Mutating an antibody against an XRE-family regulator

The target is the helix-turn-helix domain of an XRE-family DNA-binding transcriptional regulator from Oceanospirillaceae.

Target sequence: MGMSISVSEKIRAIRDSEGMGRKAFADKLGISQRTLESIENKGTDPSSSILKAICKGYPAYTFWLTLDTVNPEIGQISPELKETASEYGKTGTDTE

Starting antibody Fv, each chain numbered sequentially: VH: QVQLQESGPGLVAPSQSLSITCTVSGFSLTSHGVNWVRQPPGKGLEWLGMILSSGGTYYNSALKSRLSISKDNSKSQVFLKMNSLHTDDTARYYCARINGIKTDYWGQGTTVTVSS VL: DIVLTQSPASLSASVGETVTITCRASGNVNKILAWYQQKQGKSPQLLVYYADNLEDGVPSRFSGSGSGTQYSLKINSLQPDDFGSYYCQHQLNGVTFGGGTKLEIK

Predicted complex (target, then binder):
């Protein structure tokens, strides 16, 4: 059974998977921390300019964030795939 | 040498809560996430939820209101809690390692029977 | 949400036969599809990932194929050890399993 998650939840998941606090994430992307807090805590839909900023700063999540899909063969991933993204399309060997 | 081991209560009364612990070895919970999957007797596999290495969680939407997954990285433990048990929750419960798009190592599972 | 429909639900076959199990996705899963084998009383074991990559240690008589919404697992020259249940699986924001295919000795 596949799962649906909101754009707001995806933005938080990207930030968490990249190990960033809200201020650092907002500063890197040139967006307002207050706007990011509203998106993440209140579920406010991001504007197109906010989505564009995130996709420009973290292009590997573009398909996931905007199209609800991934394509690891061309480097388009979700947080679920981040741990093995560089190994995708090969054996998928565990590097531990 | 990757291993996962589930530990649960065995028998639980309806309306009570289920707690299962998954203890892992041979890898770090900061590097790999964990899936929870159950299988009622004679039936197929049902995904319950996952916790990613980052701590992010996803849940089966049909069960989300009753489920909570958490972990303690330093103890190498992942926790599944399910509230408001029904007899239909009788199943073998597995934890399994996430490795990208693979679920490659599975515990042996622990049987939970929900009965009065 | 993606739904995986496996067919057949059960299948009887003899040792030495070749069988094919199918998995249909309700939408394009971009080869993010795995196959698991579960023998009676045992945990599931990964056979195939990314539609057609064989996990280490899995006999070459197993093979996966497919793209888009249609996927198959083929088992050539069935052995006694191959009888059990088979599940397809997709992962995107969580996991979904197919309903399973029980492979029984004829």

All structures and binding outcomes here are computed predictions, and none has been measured.

Q: If light N93L were the only difference from the starting design, our first baseline, would predicted binding remain the same?

A: No, it would decrease. Asn93, in CDR-L3, packs against target Ile5 and Trp64, hydrogen-bonds to Trp64, and reaches Glu80 through its backbone. The candidate has no reliable pose. Leucine is similar in size but cannot form side-chain hydrogen bonds, so polarity probably matters here.

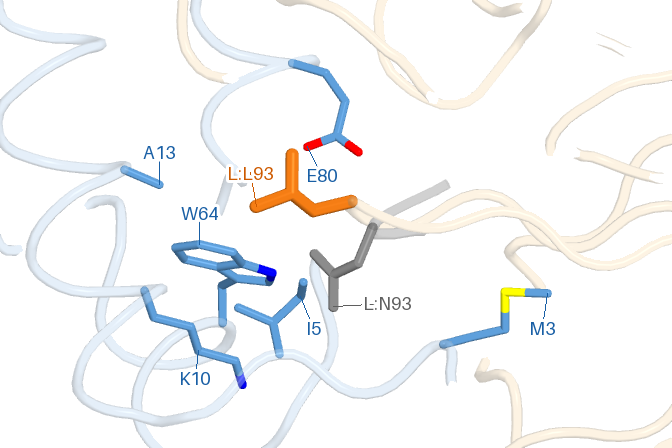
Light N93L near target Ile5, Trp64 and Glu80, with the old side chain gray, the new one orange and the target blue. The close-ups each come from a single predicted structure, whose polar contacts are dashed; the text follows the consensus of the predictions, so the two can differ.

Q: Does heavy L52Y + light Y50L leave predicted affinity intact?

A: No, it drops. Heavy Leu52 (CDR-H2) rests on target Pro79 and Glu80, and light Tyr50 (CDR-L2) on Glu73. The mutated complex is too uncertain to interpret. Tyrosine may crowd the first site, or leucine may cover the second poorly.

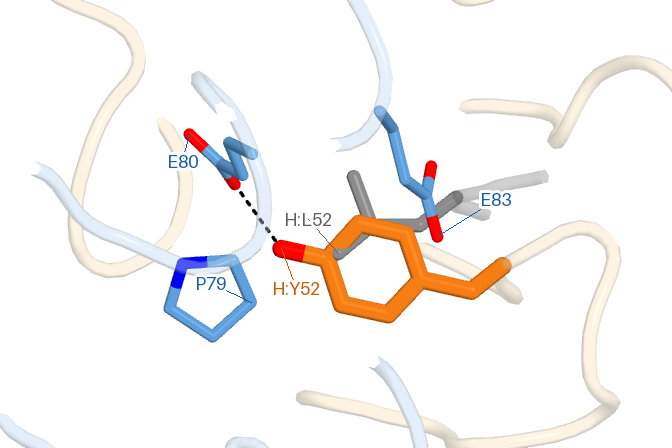
Heavy L52Y with target Pro79, Glu80 and Glu83.

Q: Is this binder improved by heavy Y59R + light N53L?

A: It appears not; predicted binding worsens. Heavy Tyr59 (CDR-H2) only grazes target Met3, and light Asn53 (CDR-L2) has no steady partner. Such sparse contacts do not explain why the candidate fails to settle on the target.

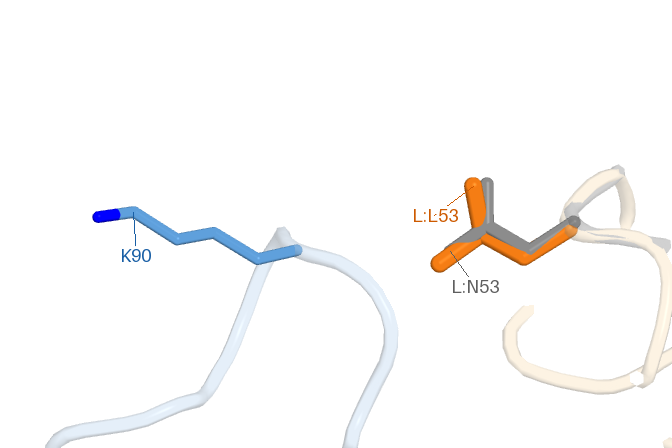
Light N53L, overlaid on the baseline pose, near target Lys90.

Q: After the light T96S mutation, does predicted binding go down?

A: Yes, it goes down. Thr96, in CDR-L3, packs against target Met1, and with serine the docking becomes uncertain. The missing methyl group may help shape the loop, since a contact at the target's very tip seems a thin explanation.

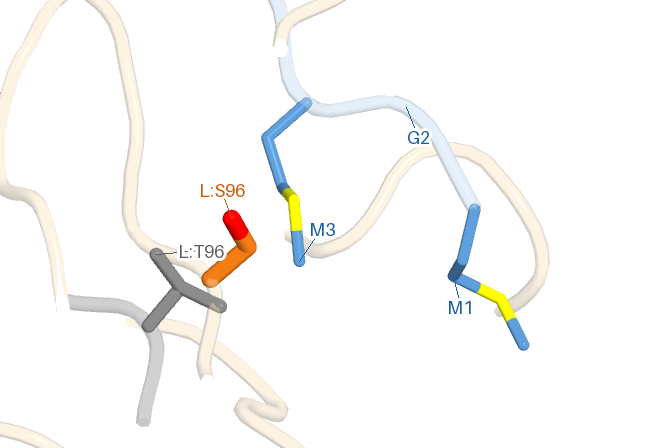
Light T96S beside target Met1, Gly2 and Met3.

Q: With light G94R as the only change, would predicted binding stay the same?

A: No, it would decrease. The backbone of Gly94, in CDR-L3, hydrogen-bonds to target Glu80. Arginine could in principle pair with that acid, yet no dependable pose emerges. The loop may need glycine's small size or flexibility.

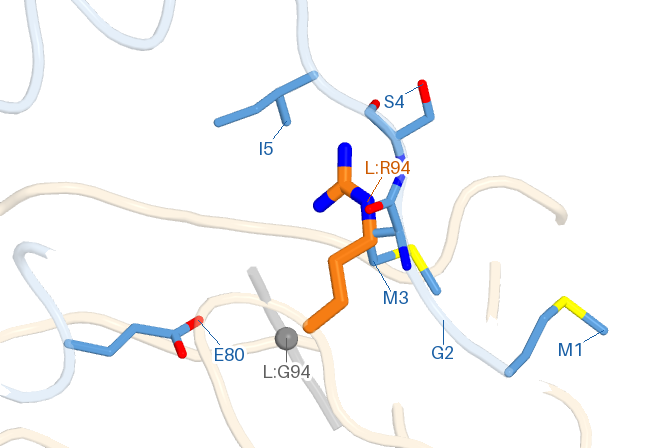
Light G94R, overlaid on the baseline pose, near target Ile5 and Glu80.

Q: Does heavy Y58R + I101G preserve predicted affinity?

A: It actually increases it. At heavy 58 (CDR-H2), arginine keeps tyrosine's packing on target Ile5 but not on Glu80. At heavy 101 (CDR-H3), isoleucine's contact with target Leu81 gives way to a glycine backbone hydrogen bond to Tyr88.

Heavy Lys102 also gains a salt bridge to target Glu87, heavy Asn99 a hydrogen bond to Thr84, and heavy Ser54 packing on Asp16, while light Thr96 leaves Met1. Less bulk may let CDR-H3 settle closer, though neither mutation can take sole credit. Both enter the baseline.

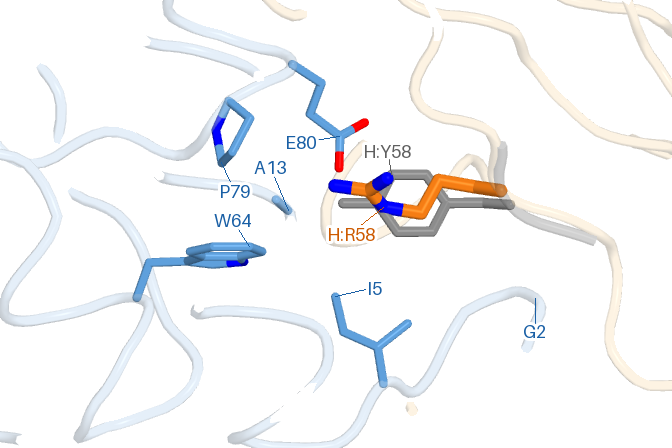
Heavy Y58R with target Ile5, Trp64 and Glu80.

Q: Is the new baseline improved by heavy Y59T + G100N?

A: It appears not; predicted binding worsens sharply. Tyr59 merely brushes target Met3, while Gly100, in CDR-H3, makes a backbone hydrogen bond to Thr84. The candidate cannot be placed reliably. A side chain at 100 might obstruct that close approach, but either mutation could be responsible.

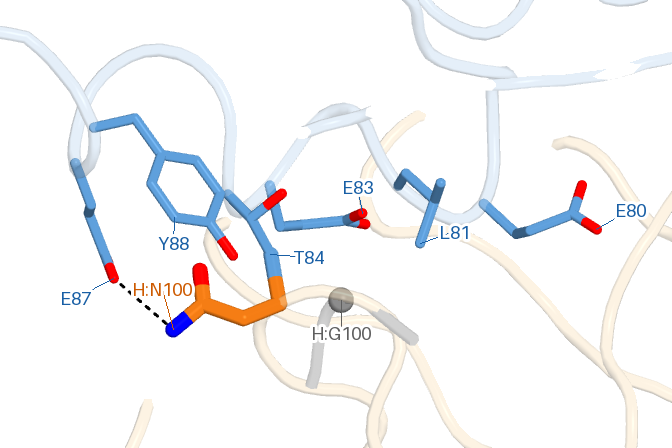
Heavy G100N near target Leu81, Thr84 and Glu87.

Q: After light L92S, does predicted binding fall?

A: Yes, steeply. Leu92, in CDR-L3, packs on Val70 in a target loop. Serine is too small and polar to replace that hydrophobic contact, which may be why its pose is unresolved.

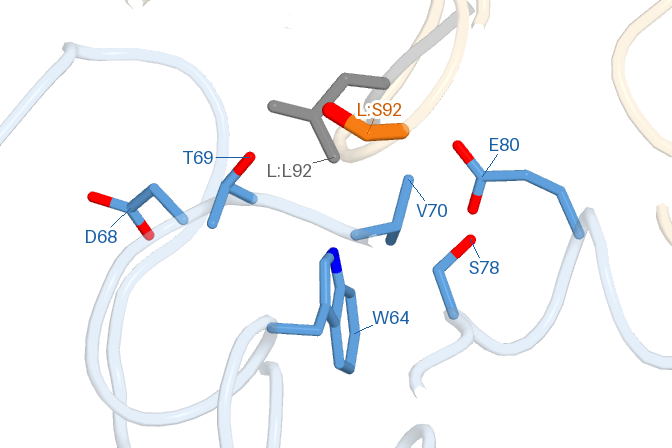
Light L92S near target Trp64 and Val70.

Q: If only heavy Y59F + light Q91Y were changed, would predicted binding hold steady?

A: No, it would decrease greatly. Heavy Tyr59, at the fringe by target Met3, loses just a hydroxyl. Light Gln91 (CDR-L3), which lies against target Glu80, becomes a bulky ring. Crowding there is plausible, but without a trustworthy pose or separate tests, the cause stays open.

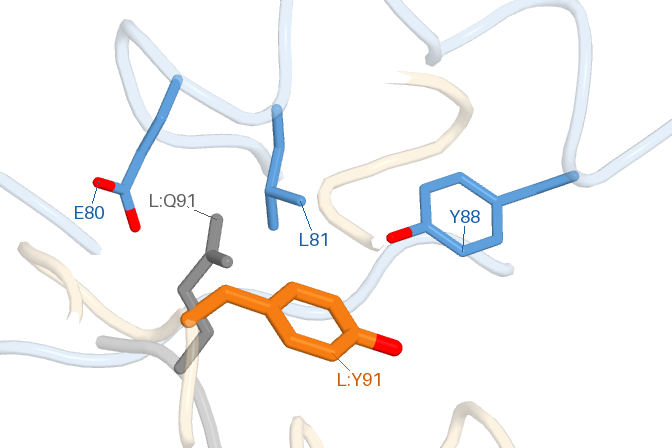
Light Q91Y with target Glu80, Leu81 and Tyr88.

Q: Does heavy G100Y leave predicted affinity intact?

A: No, it drops sharply. Gly100 hydrogen-bonds to target Thr84 through its backbone, and tyrosine leaves no convincing complex. Together with the asparagine candidate, this suggests that the position lacks room for a side chain or needs a bend that glycine permits.

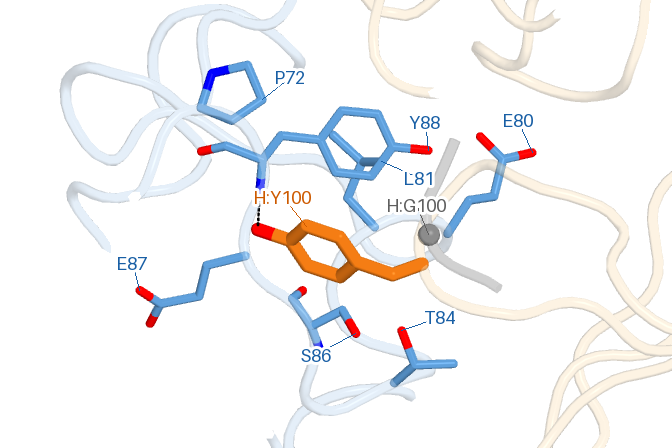
Heavy G100Y near target Thr84, Glu87 and Tyr88.

Q: Is this binder improved by light N30Q?

A: It appears not; predicted binding is far worse. Asn30, in CDR-L1, hydrogen-bonds to target Thr69 and the backbone of Val70. With glutamine the pose is in doubt. The same amide sits one carbon farther out, perhaps overshooting its partners.

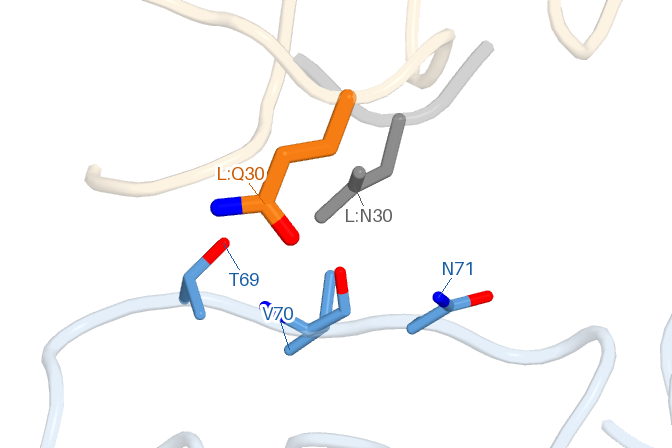
Light N30Q, overlaid on the baseline pose, beside target Thr69, Val70 and Asn71.

Q: After light N53R, does predicted binding go down?

A: No, it goes up instead. Asn53, in CDR-L2, has no lasting contact, whereas arginine hydrogen-bonds to the backbone of target Glu87. Light Thr96 also regains Met1. A long, positively charged hydrogen-bond donor probably suits this acidic region in a way that asparagine and leucine cannot. Arg53 joins the baseline.

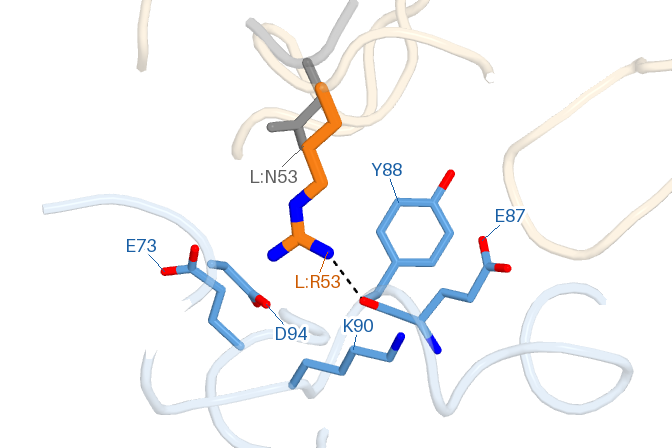
Light N53R with target Glu73, Glu87 and Tyr88.

Q: If heavy R58L were the only difference, would predicted binding remain the same?

A: No, it would increase greatly. Arg58 packs on target Met3 and Ile5, while leucine lies against Ile5 and the helical residues Glu9 and Trp64. Nearby, the heavy Tyr59 backbone hydrogen-bonds to target Glu9, and heavy Lys64 bonds to Ser6 and packs on Glu9.

Heavy Lys102 loses its salt bridge to target Glu87, and light Tyr50 its packing on Pro72 and Glu73. A compact hydrophobic side chain seems to seat CDR-H2 well enough to outweigh those losses. Leu58 is carried forward.

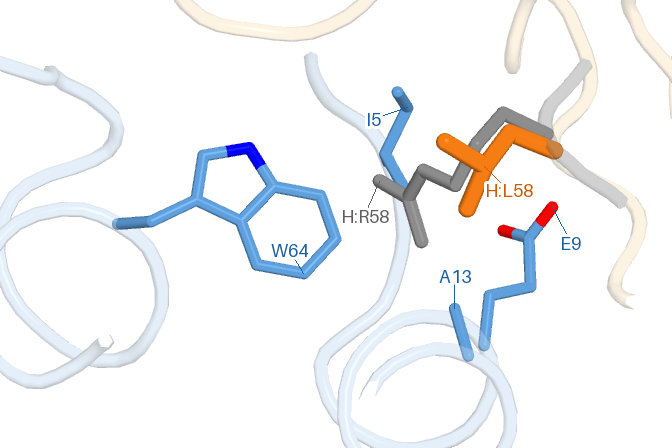
Heavy R58L, with the previous binder overlaid on the new pose, near target Ile5, Glu9 and Trp64.

Q: Does heavy G56P + light G94R keep predicted affinity intact?

A: No, it falls a long way. Heavy Gly56 (CDR-H2) skims target Asp16, and light Gly94 skims Ile5 and Glu80. No clear binding arrangement survives. Both loops may depend on glycine's flexibility; G94R is already unfavorable alone, so the proline's share is unknown.

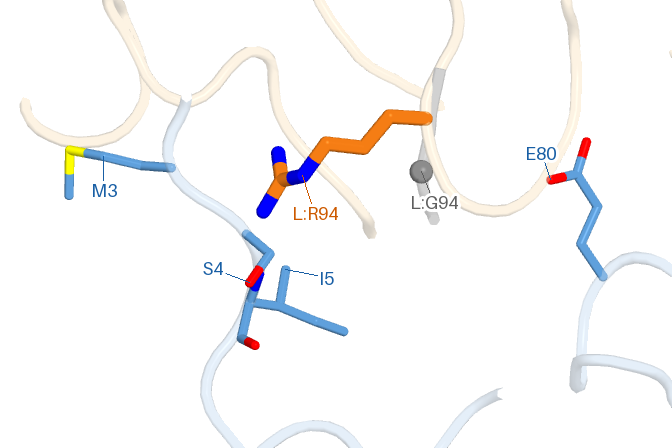
Light G94R near target Met3, Ile5 and Glu80.

Q: Is this binder improved by heavy H32Y?

A: It appears not; predicted binding is about the same. In CDR-H1, histidine and tyrosine alike make only glancing contact with target Glu83, so this peripheral site seems to accept either ring. The baseline keeps His32.

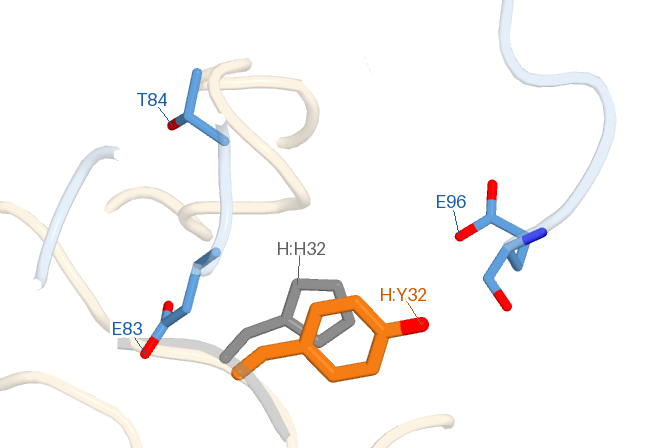
Heavy H32Y near target Glu83 and Thr84.

Q: After heavy L58Y, does predicted binding decline?

A: Yes, by a lot. Tyrosine, the original residue, keeps target Ile5 but lets go of Glu9 and Trp64. The hydrogen bonds from heavy Tyr59 to target Glu9 and heavy Lys64 to Ser6 disappear, as does heavy Leu52's packing on Pro79.

Light Asn30, Lys31 and Tyr50 gain contacts with target Thr69, Glu73 and Pro72, respectively, apparently without compensating. The larger ring probably keeps CDR-H2 from seating closely.

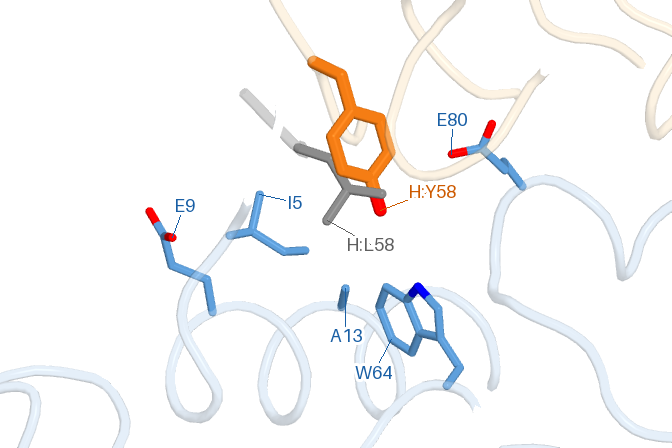
Heavy L58Y with target Ile5, Glu9 and Trp64.

Q: If light Y50H + Q91R were the only changes, would predicted binding stay level?

A: No, it would increase. Tyr50 hydrogen-bonds to target Glu73, whereas histidine packs on and hydrogen-bonds to Tyr88. Gln91 only brushes target Glu80 and Leu81, but arginine forms a salt bridge with Glu80, where heavy Ile98 now packs too. Unlike the earlier tyrosine, arginine offers a flexible side chain of complementary charge. Either mutation could supply the gain, and both enter the baseline.

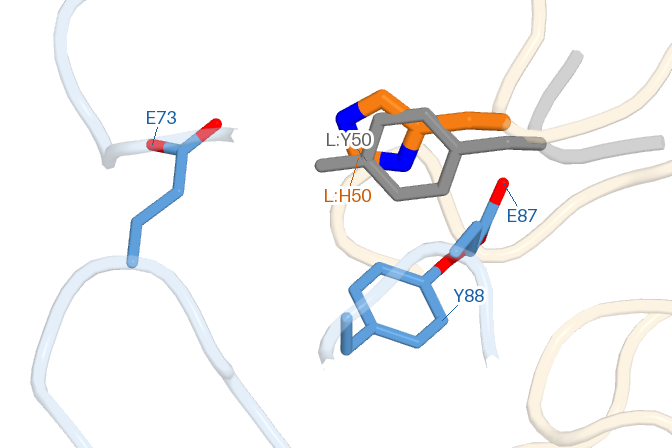
Light Y50H with target Glu73, Glu87 and Tyr88.

Q: Does heavy N99H + G101I leave predicted affinity intact?

A: No, it drops substantially. In CDR-H3, Asn99 lightly touches target Thr84, Ala85 and Glu87, and Gly101 grazes Leu81, Glu87 and Tyr88. His99 now hydrogen-bonds to Glu87, and Ile101 packs on Leu81 and Tyr88. Light Leu92 gains a backbone bond to target Trp64, while light Asn30 loses its packing on Asn71. These mostly richer contacts do not explain the decline; added bulk may strain the loop.

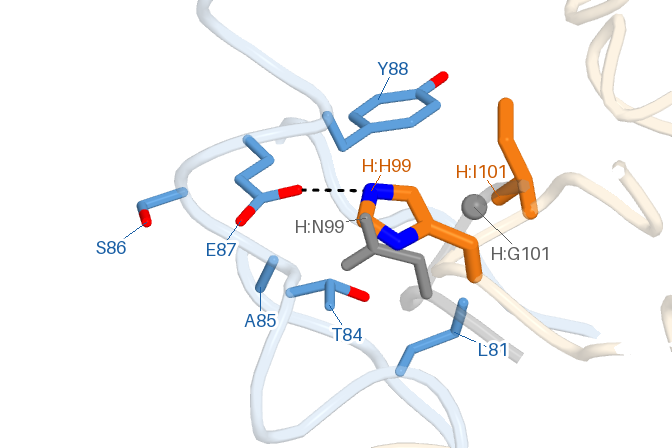
Heavy N99H + G101I near target Leu81, Glu87 and Tyr88.

The best design carries heavy Y58L + I101G and light Y50H + N53R + Q91R. It has a confidently modelled interface and is predicted to bind far better than the start.

Final sequence: VH: QVQLQESGPGLVAPSQSLSITCTVSGFSLTSHGVNWVRQPPGKGLEWLGMILSSGGTLYNSALKSRLSISKDNSKSQVFLKMNSLHTDDTARYYCARINGGKTDYWGQGTTVTVSS VL: DIVLTQSPASLSASVGETVTITCRASGNVNKILAWYQQKQGKSPQLLVYHADRLEDGVPSRFSGSGSGTQYSLKINSLQPDDFGSYYCQHRLNGVTFGGGTKLEIK

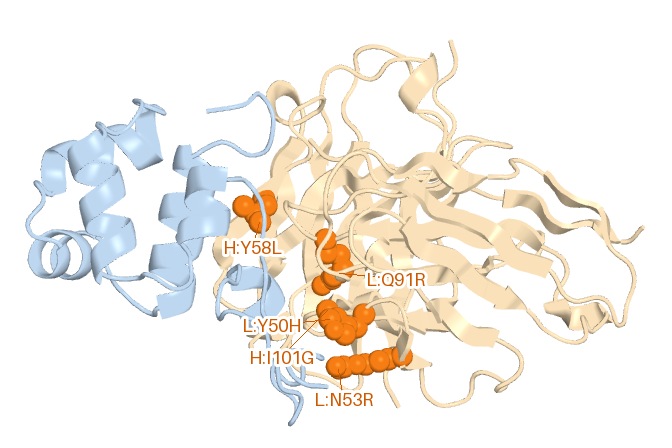
The final complex, with the target pale blue, the binder pale orange and side chains changed from the start as orange spheres.

The predictions favor a compact hydrophobic residue at heavy 58, with leucine preferred over arginine or tyrosine against target Ile5, Glu9 and Trp64. Heavy Tyr59 and Lys64 add polar contacts to target Glu9. Around target Glu80 and Glu83, the favored design combines packing from heavy Met50, Leu52 and Ile98, hydrogen bonds from heavy Ser53, and a salt bridge from light Arg91.

Elsewhere on the light chain, the predictions favor asparagine at 30 for the target's Val70 backbone and at 93 for Trp64, along with leucine at 92, threonine at 96 and arginine at 53. Light His50 suits target Tyr88, though its benefit is not separated from Arg91's.

They disfavor replacing the glycines at heavy 100 and light 94 with large side chains and, on evidence from paired mutations only, adding bulk at heavy 101. Extra contacts alone do not guarantee better predicted binding; the loops also appear to need room to fit.